# Mutating a minibinder against a Flammeovirgaceae DUF4369 protein

The target, a DUF4369 domain-containing protein from Flammeovirgaceae: MKKFLLLFSLLIPLLGFSQEIQEDEITKTELLLELNSKLYYFHRVNGVISCSNDGKMVLNGVVIDLLNSEIGYQTSEDGQDHFIYFMTTDNSESYTFTHEGEVLFKTNNVLHPIKNQEQAVELVILFNFLKGFYTVN

The starting binder, an 80-residue helical minibinder: MSIFVEILERMSDEQLKRFAETLIEILKKVADQNPSFKEFLEFFEFFYEDDDLDMLASIIIQLLSTLRTFNSEFRRRARR

Folding the sequences together gives this model.
């Protein structure tokens, strides 16, 4: 009897946290699915994105710390090529590419070509939404 | 579009203002090349200065809706 009441009283607060956490995780999961779908259509490269709970995103094998990232839009000098970029806000070379347990390179920026300006701006917006899940108020 | 509404509704006022600042900076880079983005930039700047968070959220949704309409038309043309 007392163990059941203890378990029930523990469940009430956990249900509150679980509901809030579950809703955020569902919304984030749906956003990641949208990003993965759009990357496949936009530049046809391995764009499978995963993102850890601490904001480390894997994009094309590169680990990107979203909290240490500026996410933006860039063109080539002639304006014909369109890119989204990730750039460390502290200029650290903290983006890492690892293959078979070995770090092959580190960098402070990642550029991804996108077919046109509108698709690139949409992706930048979506990536900034994703970053927002990890940003402290 | 409901996912984006949910994301924006969960933002604090400060998160939404910071997000709008980010979009203003992005739009500044593209406004000279695209009149539609220039119009969105002018609306963002006006309502950001006016501290109208409901309008900022609405403009973000309208920008995304506009971009997604373009992408839908592109996919139909690619199938032809």
């Amino acid at each position: 009897m007392k163990k059941f009441l203890l378990l029930f009283s523990l469940l009430i607060p956990l249900l509150g946290f679980s509901q809030e956490i579950q809703e955020d995780e569902i919304t984030k999961t749906e956003l990641l699915l949208e990003l993965n779908s759009k990357l496949y259509y936009f530049h046809r490269v391995n764009g499978v994105i995963s993102c850890s709970n601490d904001g480390k995103m894997v994009l094309n094998g590169v680990v990107i710390d979203l909290l240490n990232s500026e996410i933006g839009y860039q063109t080539s000098e002639d304006g014909q090529d369109h890119f989204i970029y990730f750039m460390t806000t502290d200029n650290s070379e903290s983006y890492t590419f690892t293959h078979e347990g070995e770090v092959l390179f580190k960098t402070n920026n990642v550029l991804h070509p996108i077919k046109n300006q509108e698709q690139a701006v949409e992706l930048v917006i979506l990536f900034n939404f994703l970053k927002g899940f990890y940003t402290v108020n | 579009m409901s996912i984006f509404v949910e994301i924006l509704e969960r933002m604090s006022d400060e998160q939404l203002k910071r997000f709008a600042e980010t979009l203003i900076e992005i739009l500044k880079k593209v406004a000279d090349q695209n009149p539609s983005f220039k119009e969105f930039l002018e609306f963002f700047e006006f309502f950001y200065e006016d501290d109208d968070l409901d309008m900022l959220a609405s403009i973000i949704i309208q920008l995304l809706s506009t971009l997604r309409t373009f992408n839908s038309e592109f996919r139909r043309r690619a199938r032809r």

The site centres on a target helix that presents the nonpolar V121, V124, I125, L126, F129 and F133, along with the polar Q117, E118 and E122. It is flanked by a helical stretch from D24 to F42 and by strands bearing Y73 and Y85. All structures and binding changes here are computed predictions, not experimental observations.

Every mutation is in the binder. Each design is built on the best one so far, the incumbent, and compared with it.

## Binder helix 1 and the surface around target T27

Design 1. Binder I3 rests against target E30 and L31. In which direction does I3L shift affinity?

Result: Neither; predicted affinity is about the same, and the starting binder remains the incumbent. L3 keeps target E30 and exchanges L31 for T27. The two similarly sized nonpolar side chains probably cover this surface equally well.

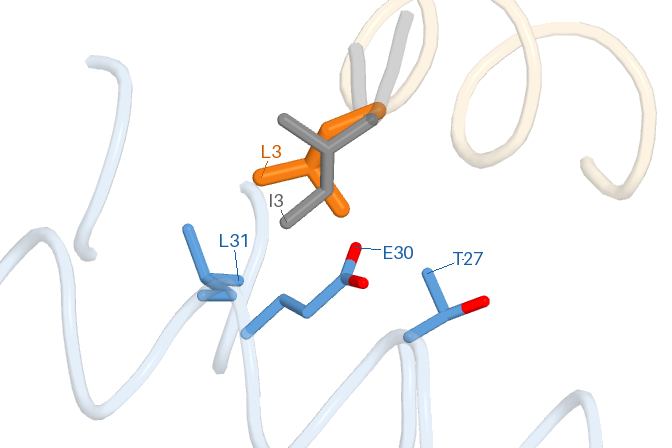
I3L beside target T27, E30 and L31, with the old side chain gray, the new one orange and target residues blue. Dashes in these pictures mark polar contacts in a single prediction; only those that persist from model to model count as bonds in the text.

Design 2. Binder E6 only grazes target T27. Which label fits E6R: beneficial, detrimental or neutral?

Result: Beneficial, by prediction, and this design becomes the incumbent. R6 hydrogen-bonds to target T27 and forms a salt bridge with E30, although binder S12 loses its hydrogen bond to target N137. Replacing a negative charge with a long, positive side chain plausibly suits this acidic stretch.

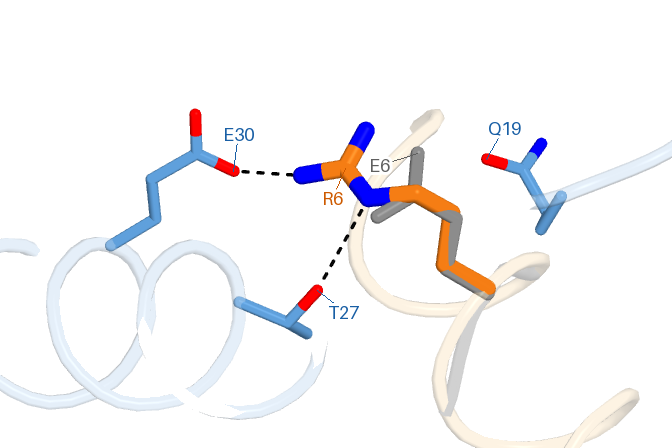
E6R with target Q19, T27 and E30, the old binder laid onto the new pose.

## Binder helices 1 and 2

Design 3. Binder L16, in helix 2, makes no lasting contact with the target. Suppose L16T is introduced. What happens to binding?

Result: It is predicted to weaken, so the incumbent stays. T16 also lies clear of the target, while binder N71 loses contacts with target E118 and Q119. Local contacts do not explain this; a polar, beta-branched residue may support the binder's helical fold less well.

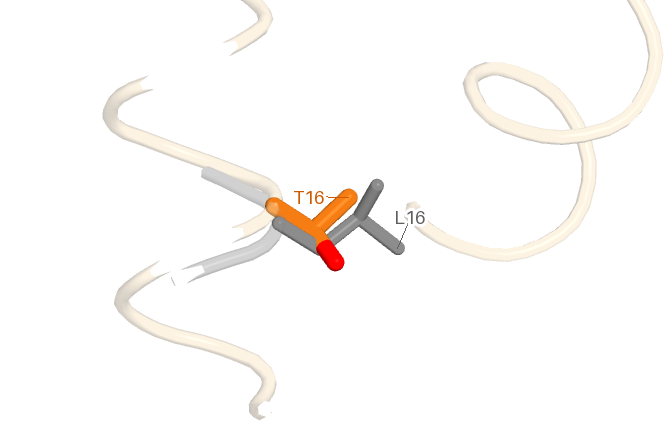
L16T, with no target residue near enough to draw.

Design 4. Binder R6 bonds to target T27 and E30, and binder T22 brushes target N128. How would you characterise the impact of R6T/T22S on the bound state?

Result: The modelled bound state is greatly destabilised, and the pair is dropped. The binder cannot be placed reliably, so its new contacts are unknown. Threonine cannot supply arginine's salt bridge, which may contribute, but the two mutations are not tested separately.

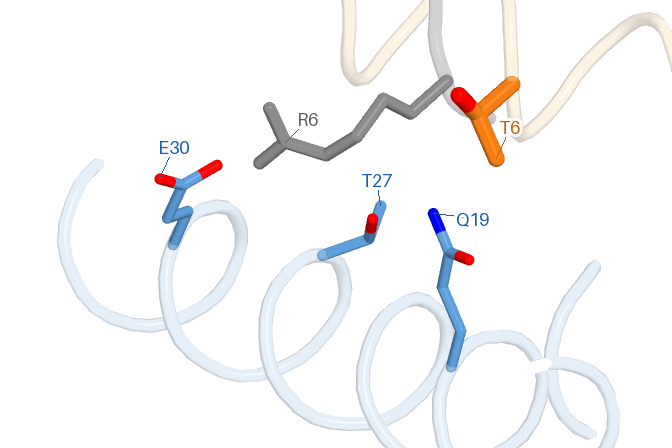
R6T with target Q19, T27 and E30.

Design 5. Binder F19, in helix 2, lies against target N128 and F129. How do you rate F19W?

Result: Very harmful to predicted binding; the incumbent stands. No dependable bound arrangement emerges. Tryptophan's double ring is probably too bulky for the space between helix 2 and the target's central helix.

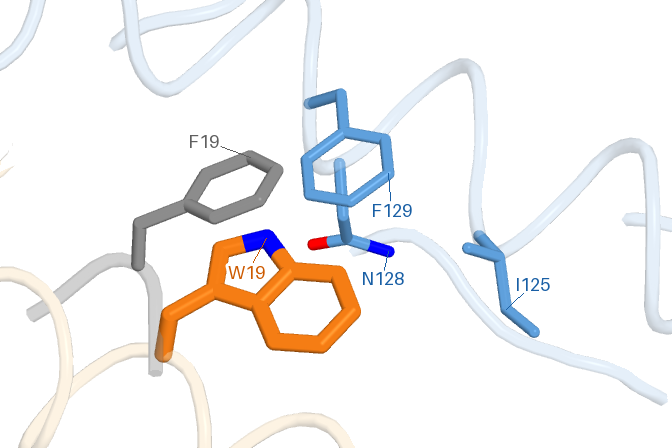
F19W with target I125, N128 and F129.

Design 6. Binder R18 skims target T135, V136 and N137. Does binding get worse or better with R18T?

Result: Most likely neither, according to the prediction, and the mutation is not kept. T18 has no persistent target partner. The arginine's glancing contact with the end of the target chain apparently contributes little.

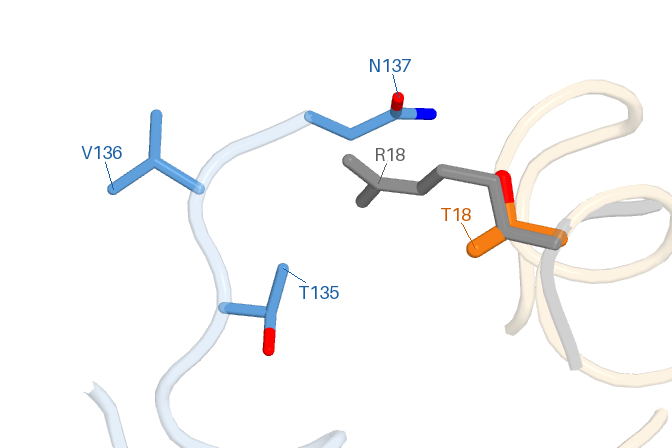
R18T with target T135, V136 and N137.

Design 7. Binder I7 touches target T27, F129 and F133, while binder I26 touches target V121 and V124. Which way does I7L/I26V move affinity?

Result: Upward; predicted affinity rises, and both mutations enter the incumbent. L7 keeps the two target phenylalanines, and V26 meets target Y73 and V121. Binder F19 now reaches target I125 and binder I60 reaches target F129, though binder R6 loses its salt bridge. The reshaped side chains may let the nonpolar faces settle together, but neither can be credited alone.

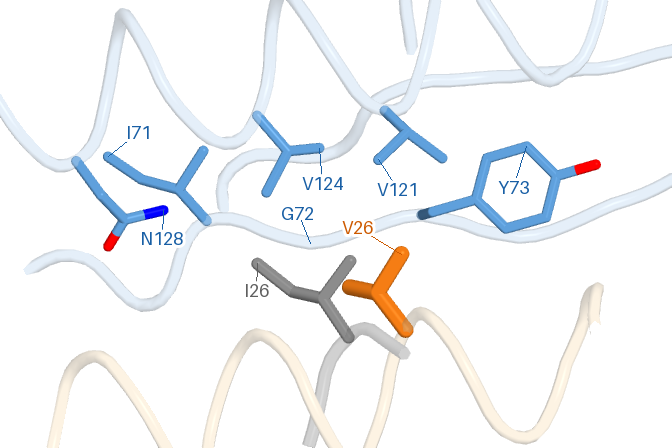
I26V with target I71, G72, Y73, V121, V124 and N128.

## The patch around target I125 and its borders

Design 8. Binder L63, in helix 4, sits against target I125. Is L63V beneficial, detrimental or neutral?

Result: Strongly detrimental in the prediction, so L63 stays. The variant finds no trustworthy position on the target. Valine is shorter and less suited to a helix, so it may both fall short of target I125 and unsettle helix 4.

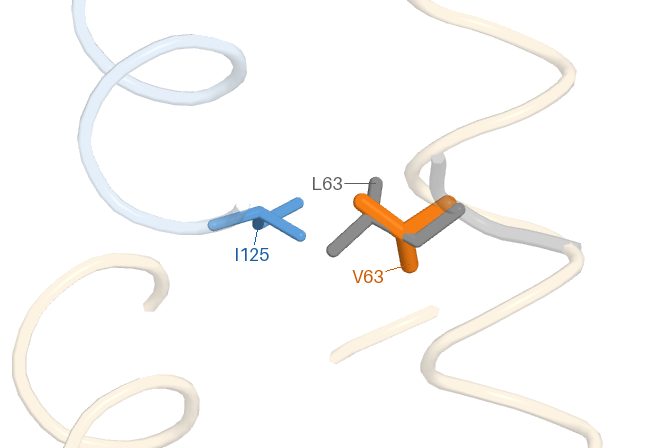
L63V with target I125, the variant laid onto the earlier design's pose.

Design 9. Binder I3 contacts target T27 and E30. Binder N71 touches target F42, E118 and Q119, and hydrogen-bonds to E122 and the backbone of E118. What would I3L/N71I do to binding?

Result: Binding is expected to weaken, and the incumbent holds. The binder sits differently, with L3 against target E34, K38 and L126 and I71 lacking any stable target contact. Isoleucine's side chain cannot make asparagine's hydrogen bonds, which may permit the shift, although this design does not separate the two effects.

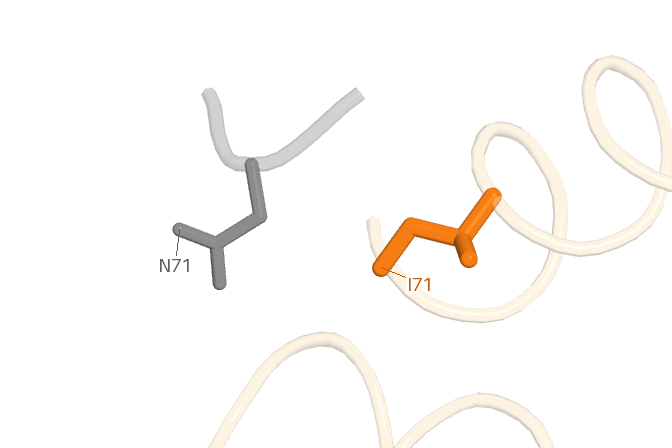
N71I, the old binder laid onto the new pose, with no target residue near enough to draw.

Design 10. Binder F19 now nestles against target I125, N128 and F129. How does F19Y affect the bound state?

Result: The computed bound state is severely destabilised, and the mutation is discarded. There is no reliable complex to inspect. Tyrosine adds only a hydroxyl, which may be crowded or buried without a partner. Together with F19W, this suggests little room for anything larger than phenylalanine.

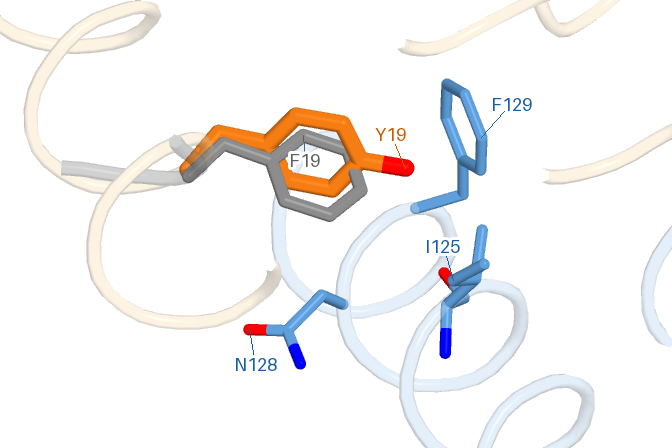
F19Y with target I125, N128 and F129, the variant laid onto the earlier design's pose.

Design 11. Binder F19 has those same three partners. Binder R68, in helix 4, forms a salt bridge with target E34 but lies near the positive target K38. What rating does F19L/R68E earn?

Result: Beneficial to predicted binding, and the pair joins the incumbent. L19 retains target N128 and F129. E68 forms a salt bridge with target K38, despite lying near the negative E122. Binder I3 and L7 gain target L31 and binder R6 regains its salt bridge, while binder F4 and I60 lose target F129. The charge reversal, the smaller side chain at 19, or both may account for the gain.

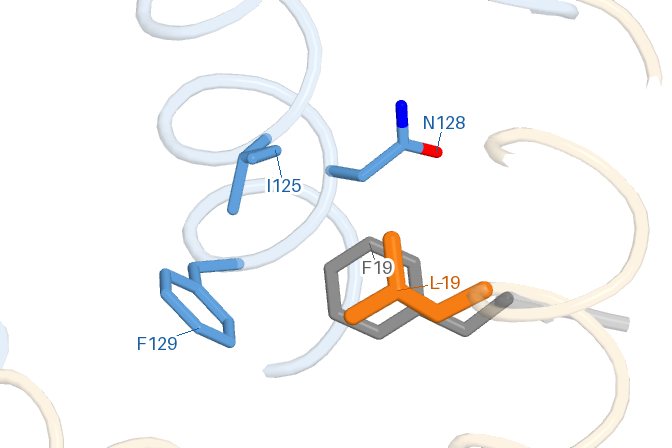
F19L with target I125, N128 and F129.

Design 12. In helix 2, binder L23 presses on target I125, and binder Q33 hydrogen-bonds to target Q117. Is binding better or worse with L23T/Q33A?

Result: Far worse, as modelled, and neither mutation is kept. The binder's placement becomes uncertain. Threonine puts a short, polar group where leucine covered a nonpolar one, and alanine removes a hydrogen-bonding side chain; either could contribute.

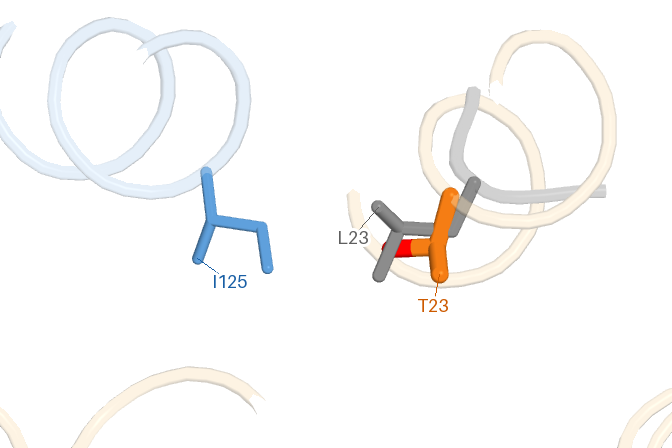
L23T with target I125, the variant laid onto the earlier design's pose.

## Binder helix 4 and the flanks of the site

Design 13. Binder N71 touches target F42 and Q119 and hydrogen-bonds to target E122. In which direction does N71I alone shift affinity?

Result: Sharply downward in the prediction, so N71 stays. I71 touches all three target residues but makes no hydrogen bond. Binder N34 and F37 also lose target E118, and binder Q15 loses its packing against target N137. Nonpolar contact seems unable to replace the amide's bond here, which also fits the decline with I3L/N71I.

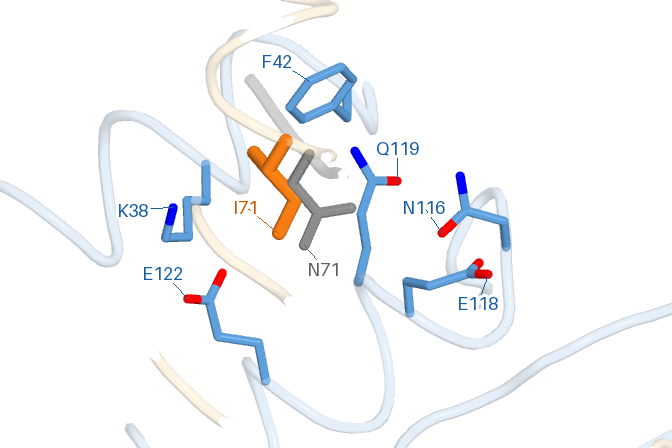
N71I with target K38, F42, N116, E118, Q119 and E122.

Design 14. Binder I61, in helix 4, has no sustained contact with the target. Would you label I61Y beneficial, detrimental or neutral?

Result: Neutral, as computed, leaving the incumbent unchanged. Y61 does not engage the target either, and binder Q15 loses its contact with target N137 at no evident cost. The ring probably points away from the interface, where it has nothing to add.

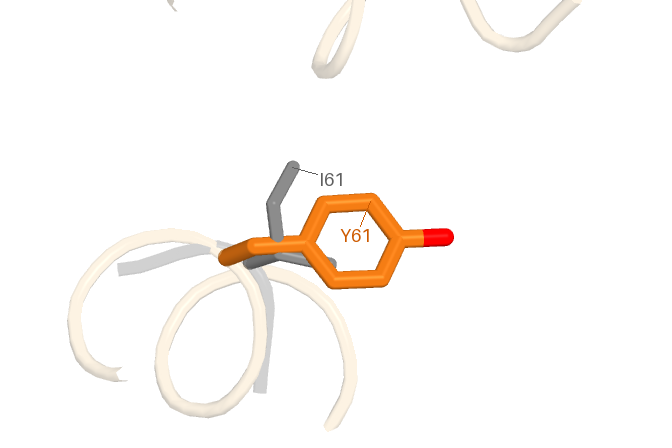
I61Y, with no target residue near enough to draw.

Design 15. Binder Q33 hydrogen-bonds to target Q117. Binder R75, in helix 4, hydrogen-bonds to target S37 and lies along Y41, close to the like charge of K38. Suppose Q33A/R75D is introduced. How does binding respond?

Result: It is predicted to weaken, and the pair is set aside. A33 scarcely reaches target Q117. D75 and binder F74 meet target F42, and binder Q15 gains a hydrogen bond to target N137. These gains apparently fail to repay the lost hydrogen bonds and the contact with target Y41, even with the like-charge pairing gone.

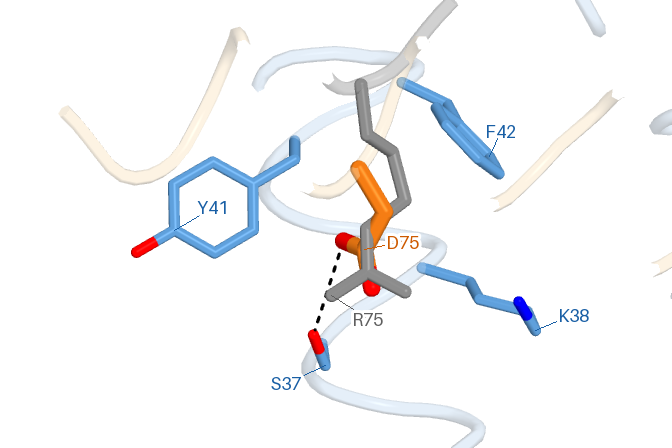
R75D with target S37, K38, Y41 and F42.

Design 16. Binder Q33 again starts bonded to target Q117, and binder R75 against target S37 and Y41. What is the impact of Q33Y/R75A on the bound state?

Result: The modelled complex is greatly destabilised; the incumbent remains. Y33 touches target G79 instead, and A75 touches target F42. Binder V26 gains target V121 and V124, but binder L19 loses target F129 and binder L63 loses target I125. Changes at the rim may therefore disturb the centre, though the share of each mutation is unknown.

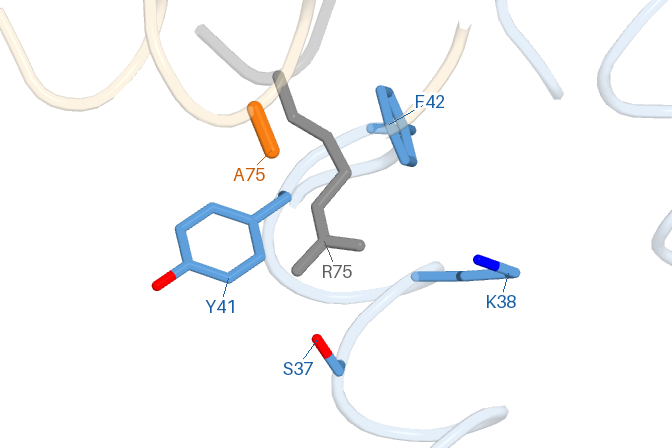
R75A with target S37, K38, Y41 and F42.

Design 17. In helix 1, binder R6 bonds to target T27 and E30, and binder L8 leans on target F129. How would you rate R6S/L8W?

Result: Very harmful to expected binding, and the incumbent is retained. No credible binding geometry is found. Serine cannot form the salt bridge, and tryptophan may crowd target F129, but the pair does not reveal which matters more.

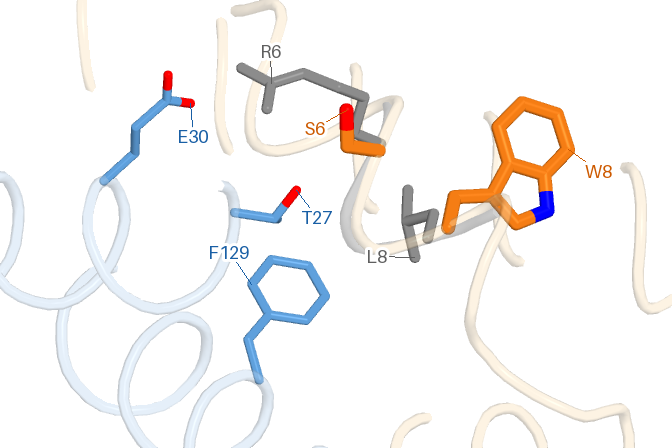
R6S/L8W with target T27, E30 and F129, the variant laid onto the earlier design's pose.

## The whole interface

The best design carries E6R/I7L/F19L/I26V/R68E. It is predicted to bind far better than the starting binder, and its interface is modelled with confidence.

Its sequence: MSIFVRLLERMSDEQLKRLAETLIEVLKKVADQNPSFKEFLEFFEFFYEDDDLDMLASIIIQLLSTLETFNSEFRRRARR

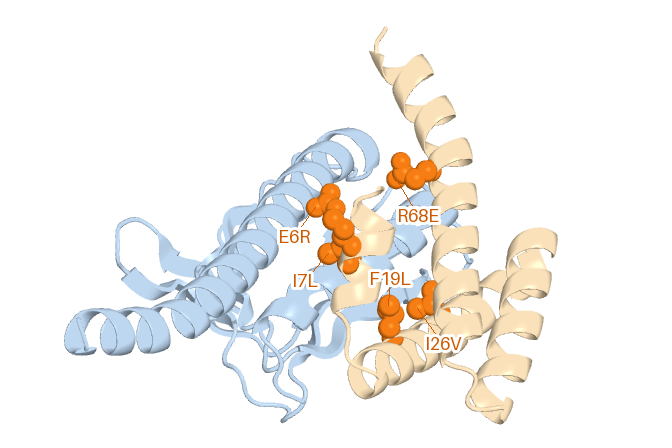
The final complex, with the target pale blue, the binder pale orange and the side chains that differ from the start as orange spheres.

The predictions favor medium-sized nonpolar side chains over the target's central helix. Binder L7, L8, L19, L23, L63 and L64 together cover target I125, F129 and F133, with V26 beside target Y73. Position 19 accommodates phenylalanine or leucine, but tryptophan and tyrosine fare badly there, as does valine at 63. Tryptophan at 8 and threonine at 23 are suspect, although each appears only in a pair.

Around this centre, the predictions favor polar side chains with specific partners. The clearest cases are binder R6, with target T27 and E30, and binder N71, with target E122. Support for binder E68 with target K38, binder Q33 with target Q117, and binder R75 with target S37 and Y41 comes only from paired mutations. The changes tried at binder positions 18 and 61 matter little, whereas leucine is preferred to threonine at 16 even without a target contact. Overall, the predictions favor a binder that avoids extra bulk in the centre, keeps leucine's reach toward target I125, and preserves the hydrogen bonds at the rim.